# Nanobody mutations against FtsE

The target is the cell division ATP-binding protein FtsE from Bacteroidales.

Target sequence: MLINIENISISRDRKTVLSNVNFHADEGEFIYLTGKVGTGKSTFLKTLYAEVPVESGNAEILDYNLNKIKRSKVQELRRKIGIVFQDFQLLSDRTVYENLNFVLKSVKWKKQERKNRINEVLSMVGMEEKISSFPHELSGGEQQRVSIARALLNNPRIILADEPTGNLDSESSAVVMDILRKISEQGTTIIMSTHNLSLLIDYPGVVYECHDGKLEEKQDK

Starting nanobody, numbered sequentially along the chain: QVQLVESGGGLVQPRGSLRLSCAASGFTVRRAGMSWYRQAPGKEREMVSTIFRFGNGTNYSDSVKGRFTISRDNAKNTVYLHMNSLKPEDTAVYYCNAVYRGKNPWGQGTQVTVSS

Predicted starting complex, target first:
């Protein structure tokens, strides 16, 4: 079990957003967080990333205890997690290569290993021919594929994706979903937030709904 | 590889009881969302009951609450639907369904007929 969360409360700005939260994830699962905007989906993802503290209950992720986790352990945990943002968050003054290389330098990969890994992840998302492009030269769908490549760089066990198709048209959304699905089939656990329930028709997975201060598992459909 | 096989359907008198079984292979039922659906002739398939992964609870449609109980036997890798106080409107083909690692298998279905 990669994630085991039992009876925690999650707060933002000293206000409880979710209470009595139970959440479980195994390796290679594809998990949706659903619900209306502002119901706690992003706050829950930040809790998994150790950005929002856990003070009560039990919360274990990748063999780390989130309760009163030390800063050095937070950094170790985060190196095992990839993040995909709705707004991509690519560095606009740098090429695709430079965006990805910056990440690998920060986790101390050697130069030749970085070059090889960058080519590998760009191929996985179909962006190898855009390696020298700047973000403004890319469509939203292309930027999101580069963002997914960035999330893959350090061989994460878990990818957290916050509305990864929220800024994309239907065709670009399908390409992104196919990529994320293939990553999960290869063993990486995907946890993505979305308000677009139509995705569940073609891409079934585990569903948790944020509603009325709760996060509860729901049937798919 | 991944397979669901339903059994236990049949003809029953009103107010009678029946137990359906869904035997799973290729995955562990504790790790999957397991559901029963039913479809009466000329109607759309509808959810009856769900038992969530890892003991995270159960859910029932309003039409069966208090009469039906879903349960799981991890040792036999089997999910049950205990149906009590059966009514003619419960007559349908009952299907087992799972959600496991992006797969959504269905069983072949088992007929339940409640005589009027």
């Amino acid at each position: 079990m990669l994630i085991n969360i039992e009876n925690i409360s999650i707060s933002r700005d000293r206000k409880t957003v979710l209470s009595n939260v139970n959440f479980h994830a195994d390796e290679g699962e594809f998990i949706y967080l659903t619900g209306k905007v502002g119901t706690g989906k992003s706050t829950f993802l930040k809790t998994l990333y150790a950005e929002v503290p856990v003070e009560s209950g039990n919360a274990e992720i990748l063999d780390y205890n989130l309760n009163k986790i030390k800063r050095s352990k937070v950094q170790e945990l985060r190196r095992k997690i990839g993040i995909v943002f709705q707004d991509f968050q690519l560095l606009s003054d740098r090429t695709v290569y430079e965006n990805l290389n910056f990440v690998l330098k920060s986790v101390k990969w050697k130069k030749q290993e970085r070059k090889n890994r960058i080519n590998e992840v760009l191929s996985m998302v179909g962006m190898e021919e855009k390696i020298s492009s700047f973000p403004h030269e890319l469509s939203g769908g292309e930027q999101q594929r580069v963002s997914i490549a960035r999330a893959l760089l350090n061989n994460p066990r878990i990818i957290l994706a916050d509305e990864p198709t929220g800024n994309l048209d239907s065709e670009s959304s399908a390409v992104v979903m196919d990529i994320l699905r293939k990553i999960s089939e290869q063993g990486t656990t995907i946890i993505m937030s979305t308000h677009n329930l139509s995705l569940l028709i073609d891409y079934p997975g585990v569903v948790y709904e944020c509603h009325d201060g709760k996060l509860e598992e729901k049937q798919d459909k | 590889q991944v397979q669901l096989v339903e059994s236990g359907g049949g003809l029953v008198q009103p107010r009678g009881s029946l137990r359906l079984s869904c035997a799973a292979s290729g995955f562990t039922v504790r790790r999957a969302g397991m559901s029963w659906y039913r479809q009466a002739p000329g109607k759309e398939r509808e959810m009856v009951s769900t038992i969530f992964r890892f003991g995270n609870g159960t859910n029932y449609s309003d039409s069966v609450k208090g009469r039906f109980t879903i349960s799981r036997d991890n040792a036999k890798n089997t999910v049950y639907l205990h149906m009590n106080s059966l009514k003619p409107e419960d007559t349908a083909v009952y299907y087992c369904n799972a959600v496991y690692r992006g797969k959504n298998p269905w069983g072949q279905g088992t007929q339940v007929t409640v005589s009027s």

All structures and binding effects described here are computed, not measured.

## S to Y at position 35 and R to N at position 53

The binder's S35, in CDR1, grazes target Q219. Its R53, in CDR2, forms salt bridges with target E29 and E217, hydrogen-bonds to Y208 and the H24 backbone, and rests against V206.

This variant is predicted to bind far more weakly than the baseline, here the starting design. No reliable pose emerges. Losing arginine's network is a plausible cause, though the tyrosine may contribute.

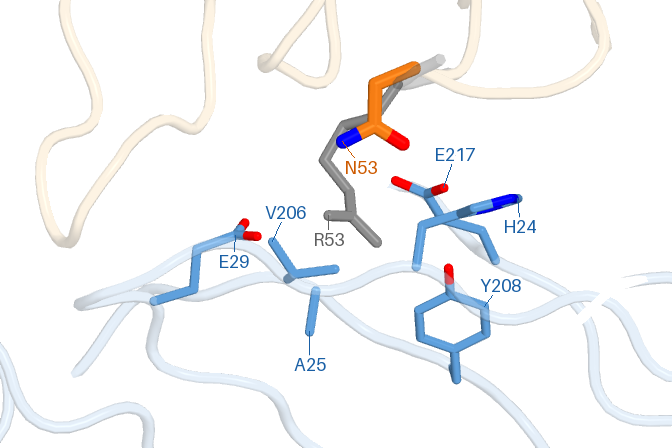
R to N at position 53, overlaid on the baseline pose near H24, E29 and E217, with the old side chain gray, the new one orange and target residues blue. Each close-up shows one of several predicted models, with close polar atoms joined by dashes; the text counts only contacts that most of the models share.

## R to W at position 101

In CDR3, R101 hydrogen-bonds to the backbone of target E27. Predicted affinity falls sharply with this mutation, and the binder cannot be placed with confidence. A rigid, neutral indole probably suits this acidic loop less than a flexible cation does.

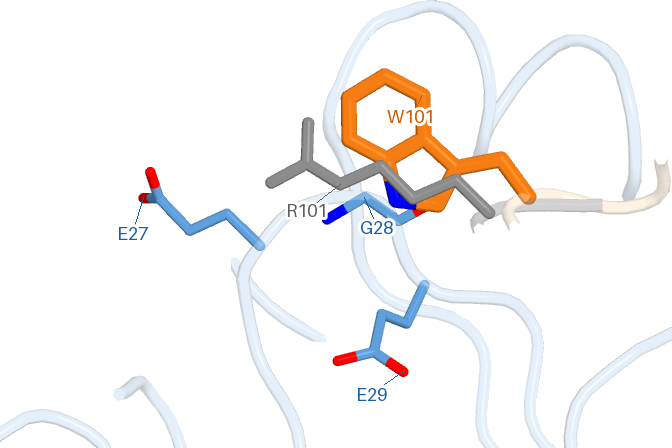
R to W at position 101, beside target E27, G28 and E29.

## G to K at position 102

G102, also in CDR3, only brushes target R181 and P204. Modelled binding deteriorates greatly after the mutation, leaving no dependable pose. Lysine may be too long here, or repelled by R181.

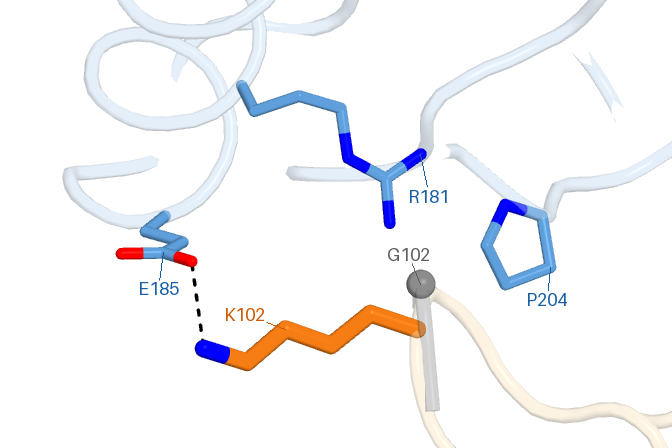
G to K at position 102, near target R181, E185 and P204.

## F to L at position 54

The CDR2 residue F54 lies against target M1 and H24. Leucine here is expected to weaken binding severely, and the complex is no longer confidently modelled. Hydrophobicity alone seems insufficient, so the ring's flat face may matter.

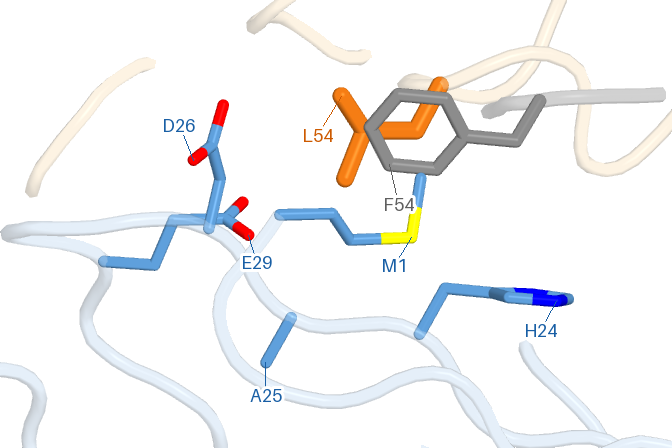
F to L at position 54, near target M1, H24 and D26.

## R to K at position 31

R31, in CDR1, forms a salt bridge with target D26. For this variant, the computed result is a gain over the baseline. Lysine keeps the same salt bridge, so the contacts do not explain the improvement. K31 is carried forward.

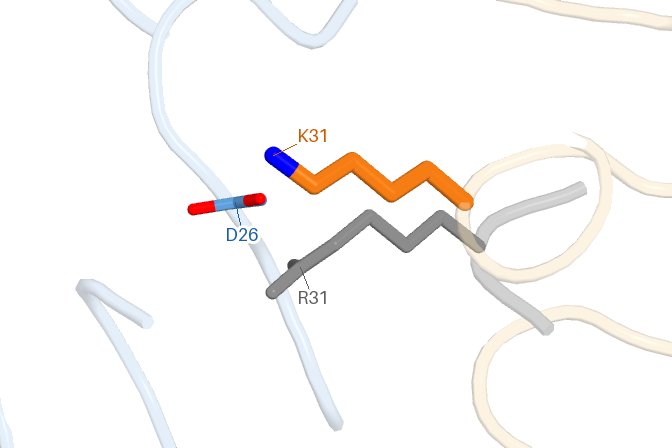
R to K at position 31, beside target D26.

## K to D at position 31 and T to E at position 50

K31 pairs with target D26, while T50 in CDR2 sits against target Q219. Introduced together, these mutations impair predicted binding, and neither is kept.

D31 puts a negative charge near D26, and E50 scarcely reaches Q219, although binder S35 gains a hydrogen bond to that glutamine. Trading attraction for repulsion is a likely cost, but the mutations' effects cannot be separated.

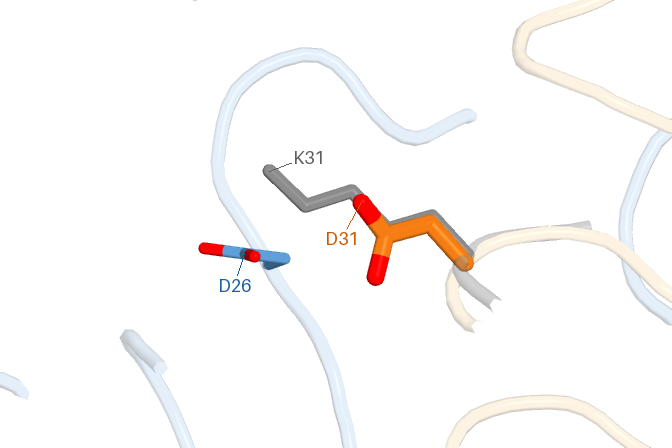
K to D at position 31, beside target D26.

## K to I at position 31

This mutation alone replaces the lysine paired with target D26. The variant is predicted to bind much more weakly than the baseline.

I31 makes only glancing contact with D26 and E29, which suggests that the site needs a positive charge. The contacts do not explain why it fares worse than the aspartate-bearing double variant.

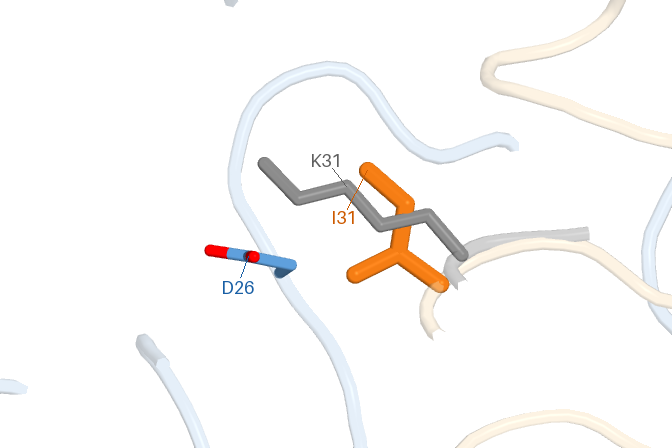
K to I at position 31, beside target D26.

## N to K at position 56 and V to I at position 99

N56, in CDR2, hydrogen-bonds to target H24 and E217 and leans on H24. V99, in CDR3, contacts target G205. Predicted affinity improves, and both mutations join the baseline.

K56 gives up those hydrogen bonds for a salt bridge with E6 while staying against H24. The larger I99 reaches V206 as well as G205, and binder S35 hydrogen-bonds to Q219. The new charge pair, the added hydrophobic contact or both could be responsible.

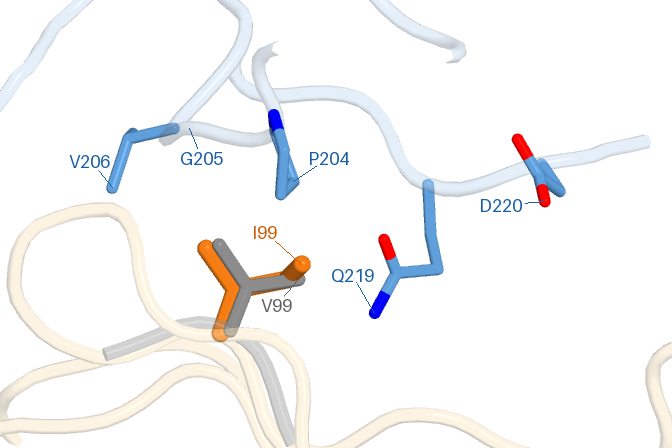
V to I at position 99, near target G205 and V206.

## R to G at position 53 and K to N at position 56

R53 holds its network around target H24, E29, Y208 and E217, and K56 pairs with target E6. Computed binding deteriorates sharply after these mutations, with no credible pose, and the baseline stands.

Earlier designs dock with N56, so removing the arginine side chain is the likelier cause, though it is not isolated here.

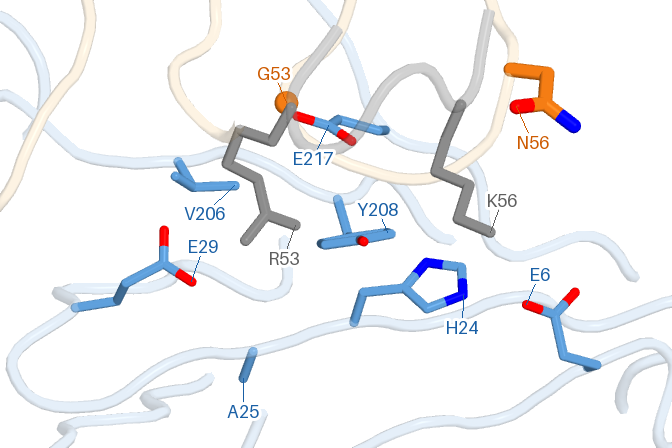
R to G at position 53 and K to N at position 56, overlaid on the baseline pose near target E6, H24, E29 and E217.

## F to V at position 54

In the current baseline, F54 contacts target D26 as well as M1 and H24. Valine is expected to worsen binding greatly, and it yields no trustworthy pose. Like leucine, it probably cannot cover the surface that the aromatic ring does.

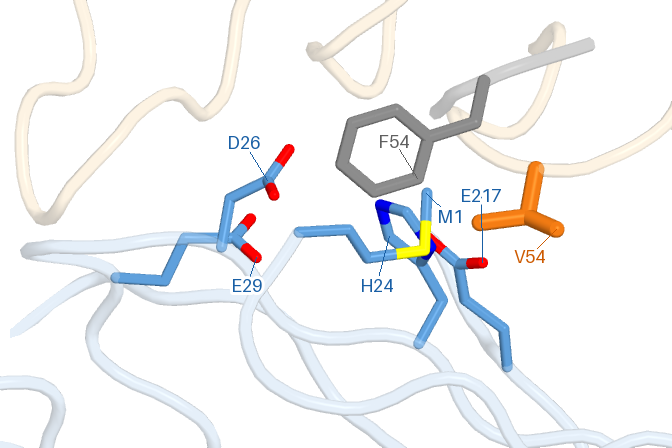
F to V at position 54, near target M1, H24 and D26.

## K to H at position 56 and R to N at position 101

K56 bridges to target E6 and rests on H24. R101 hydrogen-bonds to the target's E27 backbone and lies along G28 and E29. The modelled result is a large loss relative to the baseline.

H56 stays against H24 and hydrogen-bonds to it, but the E6 salt bridge is gone. N101 just skims G28, and binder R53 no longer packs against E29. Both mutations shorten a side chain and remove positive charge near acidic residues, so either could account for the loss.

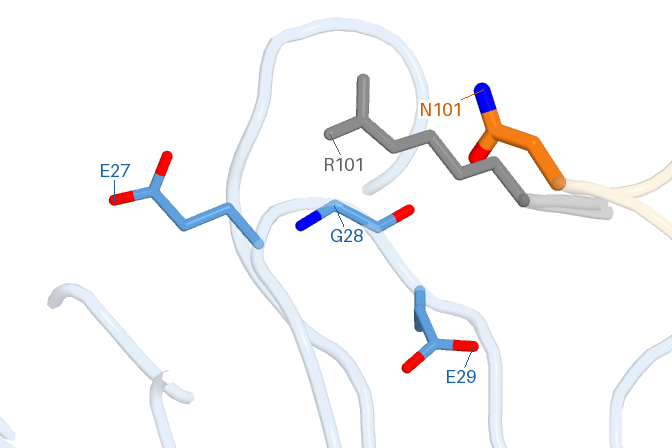
R to N at position 101, beside target E27, G28 and E29.

## R to K at position 101

This mutation alone replaces the arginine lying along target E27 to E29. It has essentially no effect on predicted binding, and the baseline keeps R101.

Lysine preserves the backbone hydrogen bond and the packing, so a long, positive side chain seems sufficient. Meanwhile, target Q219 gains contact with framework M47 and loses its hydrogen bond to S35.

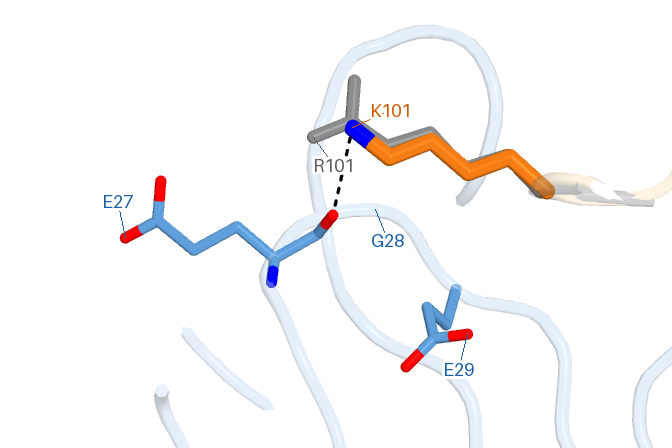
R to K at position 101, beside target E27, G28 and E29.

## F to L at position 52

F52, in CDR2, lies against target E217 and K218. The variant is predicted to bind more weakly than the baseline.

L52 keeps E217 but contacts Q219 in place of K218. The broader ring probably fits this stretch better, although leucine is less disruptive here than at position 54.

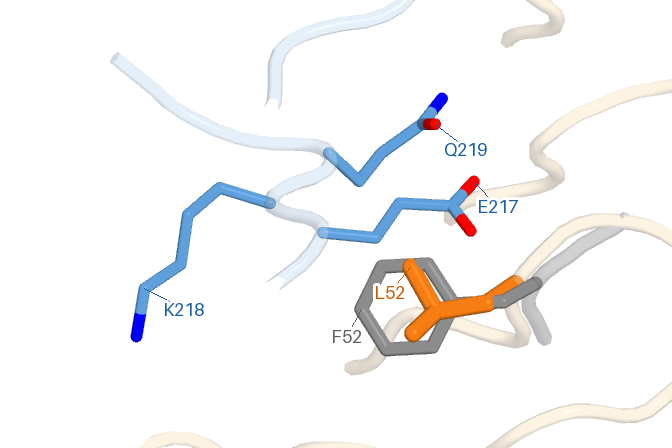
F to L at position 52, near target E217, K218 and Q219.

## R to F at position 53

Here the arginine linking target E29, E217, Y208 and the H24 backbone is replaced on its own. Predicted affinity drops steeply, and no convincing pose remains.

Phenylalanine offers bulk without charge or hydrogen-bond donors, suggesting that this site depends on arginine's polar chemistry.

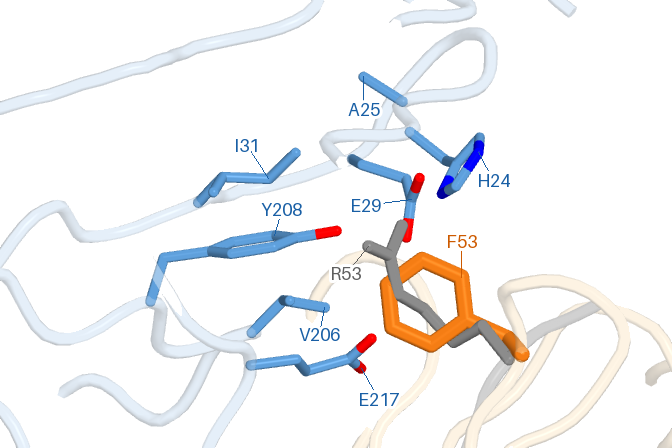
R to F at position 53, overlaid on the baseline pose near target H24, E29, Y208 and E217.

## T to Y at position 50

The binder's T50 rests against target Q219. Modelled binding deteriorates greatly after this mutation.

Y50 still contacts Q219, but the binder shifts, losing the S35 hydrogen bond to Q219 and the packing of R53 against E29. The ring is probably too large for the original arrangement.

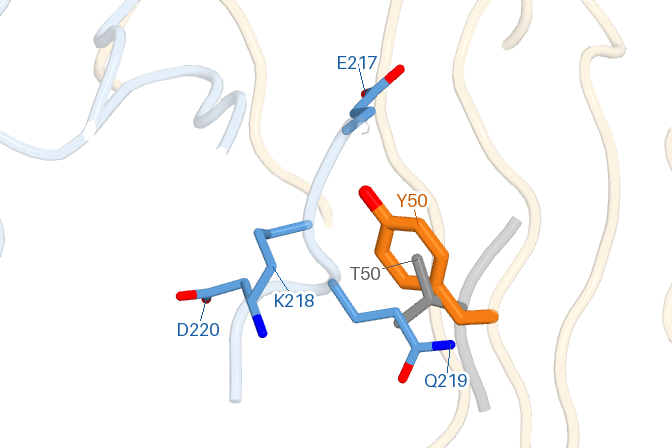
T to Y at position 50, near target E217 through D220.

## G to T at position 102

G102 lies at the fringe of target R181 and P204. Threonine here is expected to improve binding, and it enters the baseline.

T102 nestles against target F30 and the helix residues R181 and E185. It hydrogen-bonds to E185 and, through its backbone, to R181. A compact, neutral side chain with a hydroxyl seems to fit where lysine does not. Binder M47 also gains contact with Q219, while S35 loses its hydrogen bond there.

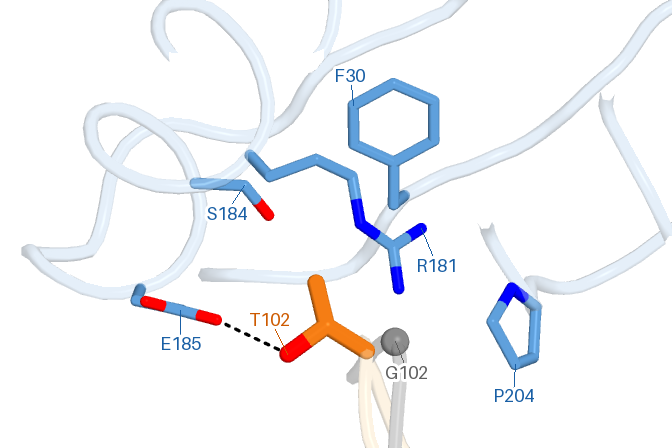
G to T at position 102, near target F30, R181 and E185.

## N to S at position 59

N59, in CDR2, makes marginal contact with target Q219. The computed result is parity with the baseline, which retains N59. Serine has no persistent target contact, so this position probably contributes little.

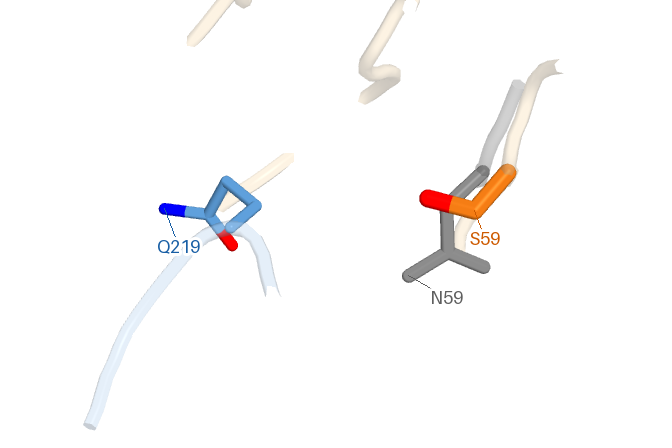
N to S at position 59, near target Q219.

## R to Q at position 53 and R to T at position 101

R53 bridges target E29 and E217, and R101 follows the target loop from E27 to E29. Together, these mutations severely impair predicted binding, leave no reliable pose and are dropped.

Each removes a positive charge facing acidic residues. Other neutral replacements fare badly at both positions, so either may be enough.

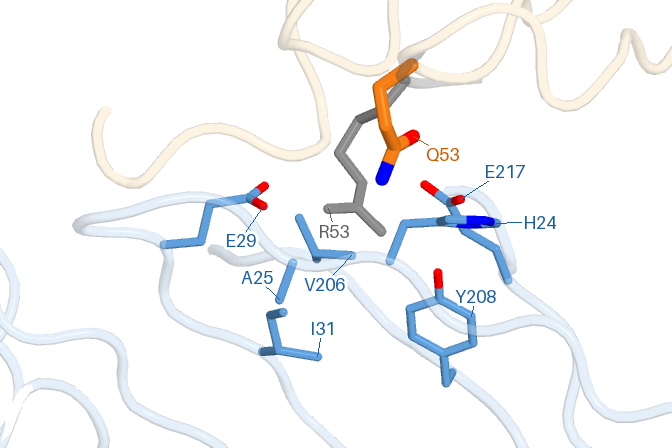
R to Q at position 53, overlaid on the baseline pose near target H24, E29, Y208 and E217.

## The resulting design

The best design carries R to K at position 31, N to K at position 56, V to I at position 99 and G to T at position 102. It is predicted to bind far better than the start, with a confidently modelled interface.

Final sequence: QVQLVESGGGLVQPRGSLRLSCAASGFTVRKAGMSWYRQAPGKEREMVSTIFRFGKGTNYSDSVKGRFTISRDNAKNTVYLHMNSLKPEDTAVYYCNAIYRTKNPWGQGTQVTVSS

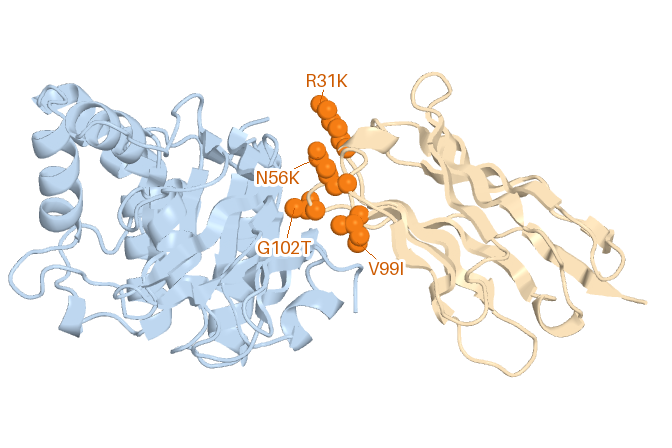
The whole final complex, with the target pale blue, the binder pale orange and the side chains that differ from the start as orange spheres.

## What this target wants from a binder

The predictions favor positive side chains facing the target's acidic residues. On the binder, that means arginine at position 53 for E29 and E217, lysine at 31 for D26, and arginine or lysine at 101 along the E27 loop. Lysine at 56, facing E6, and isoleucine at 99, against G205 and V206, are favored as a pair.

They also favor phenylalanine at 54 against target M1 and H24, and at 52 against E217 and K218. Threonine suits both position 50, beside Q219, and position 102, between F30 and the helix. Position 59 accepts asparagine or serine.

The models argue against losing the positive charge at 31, 53 or 101, replacing either phenylalanine with a smaller aliphatic residue, and placing a bulky ring at 50 or lysine at 102.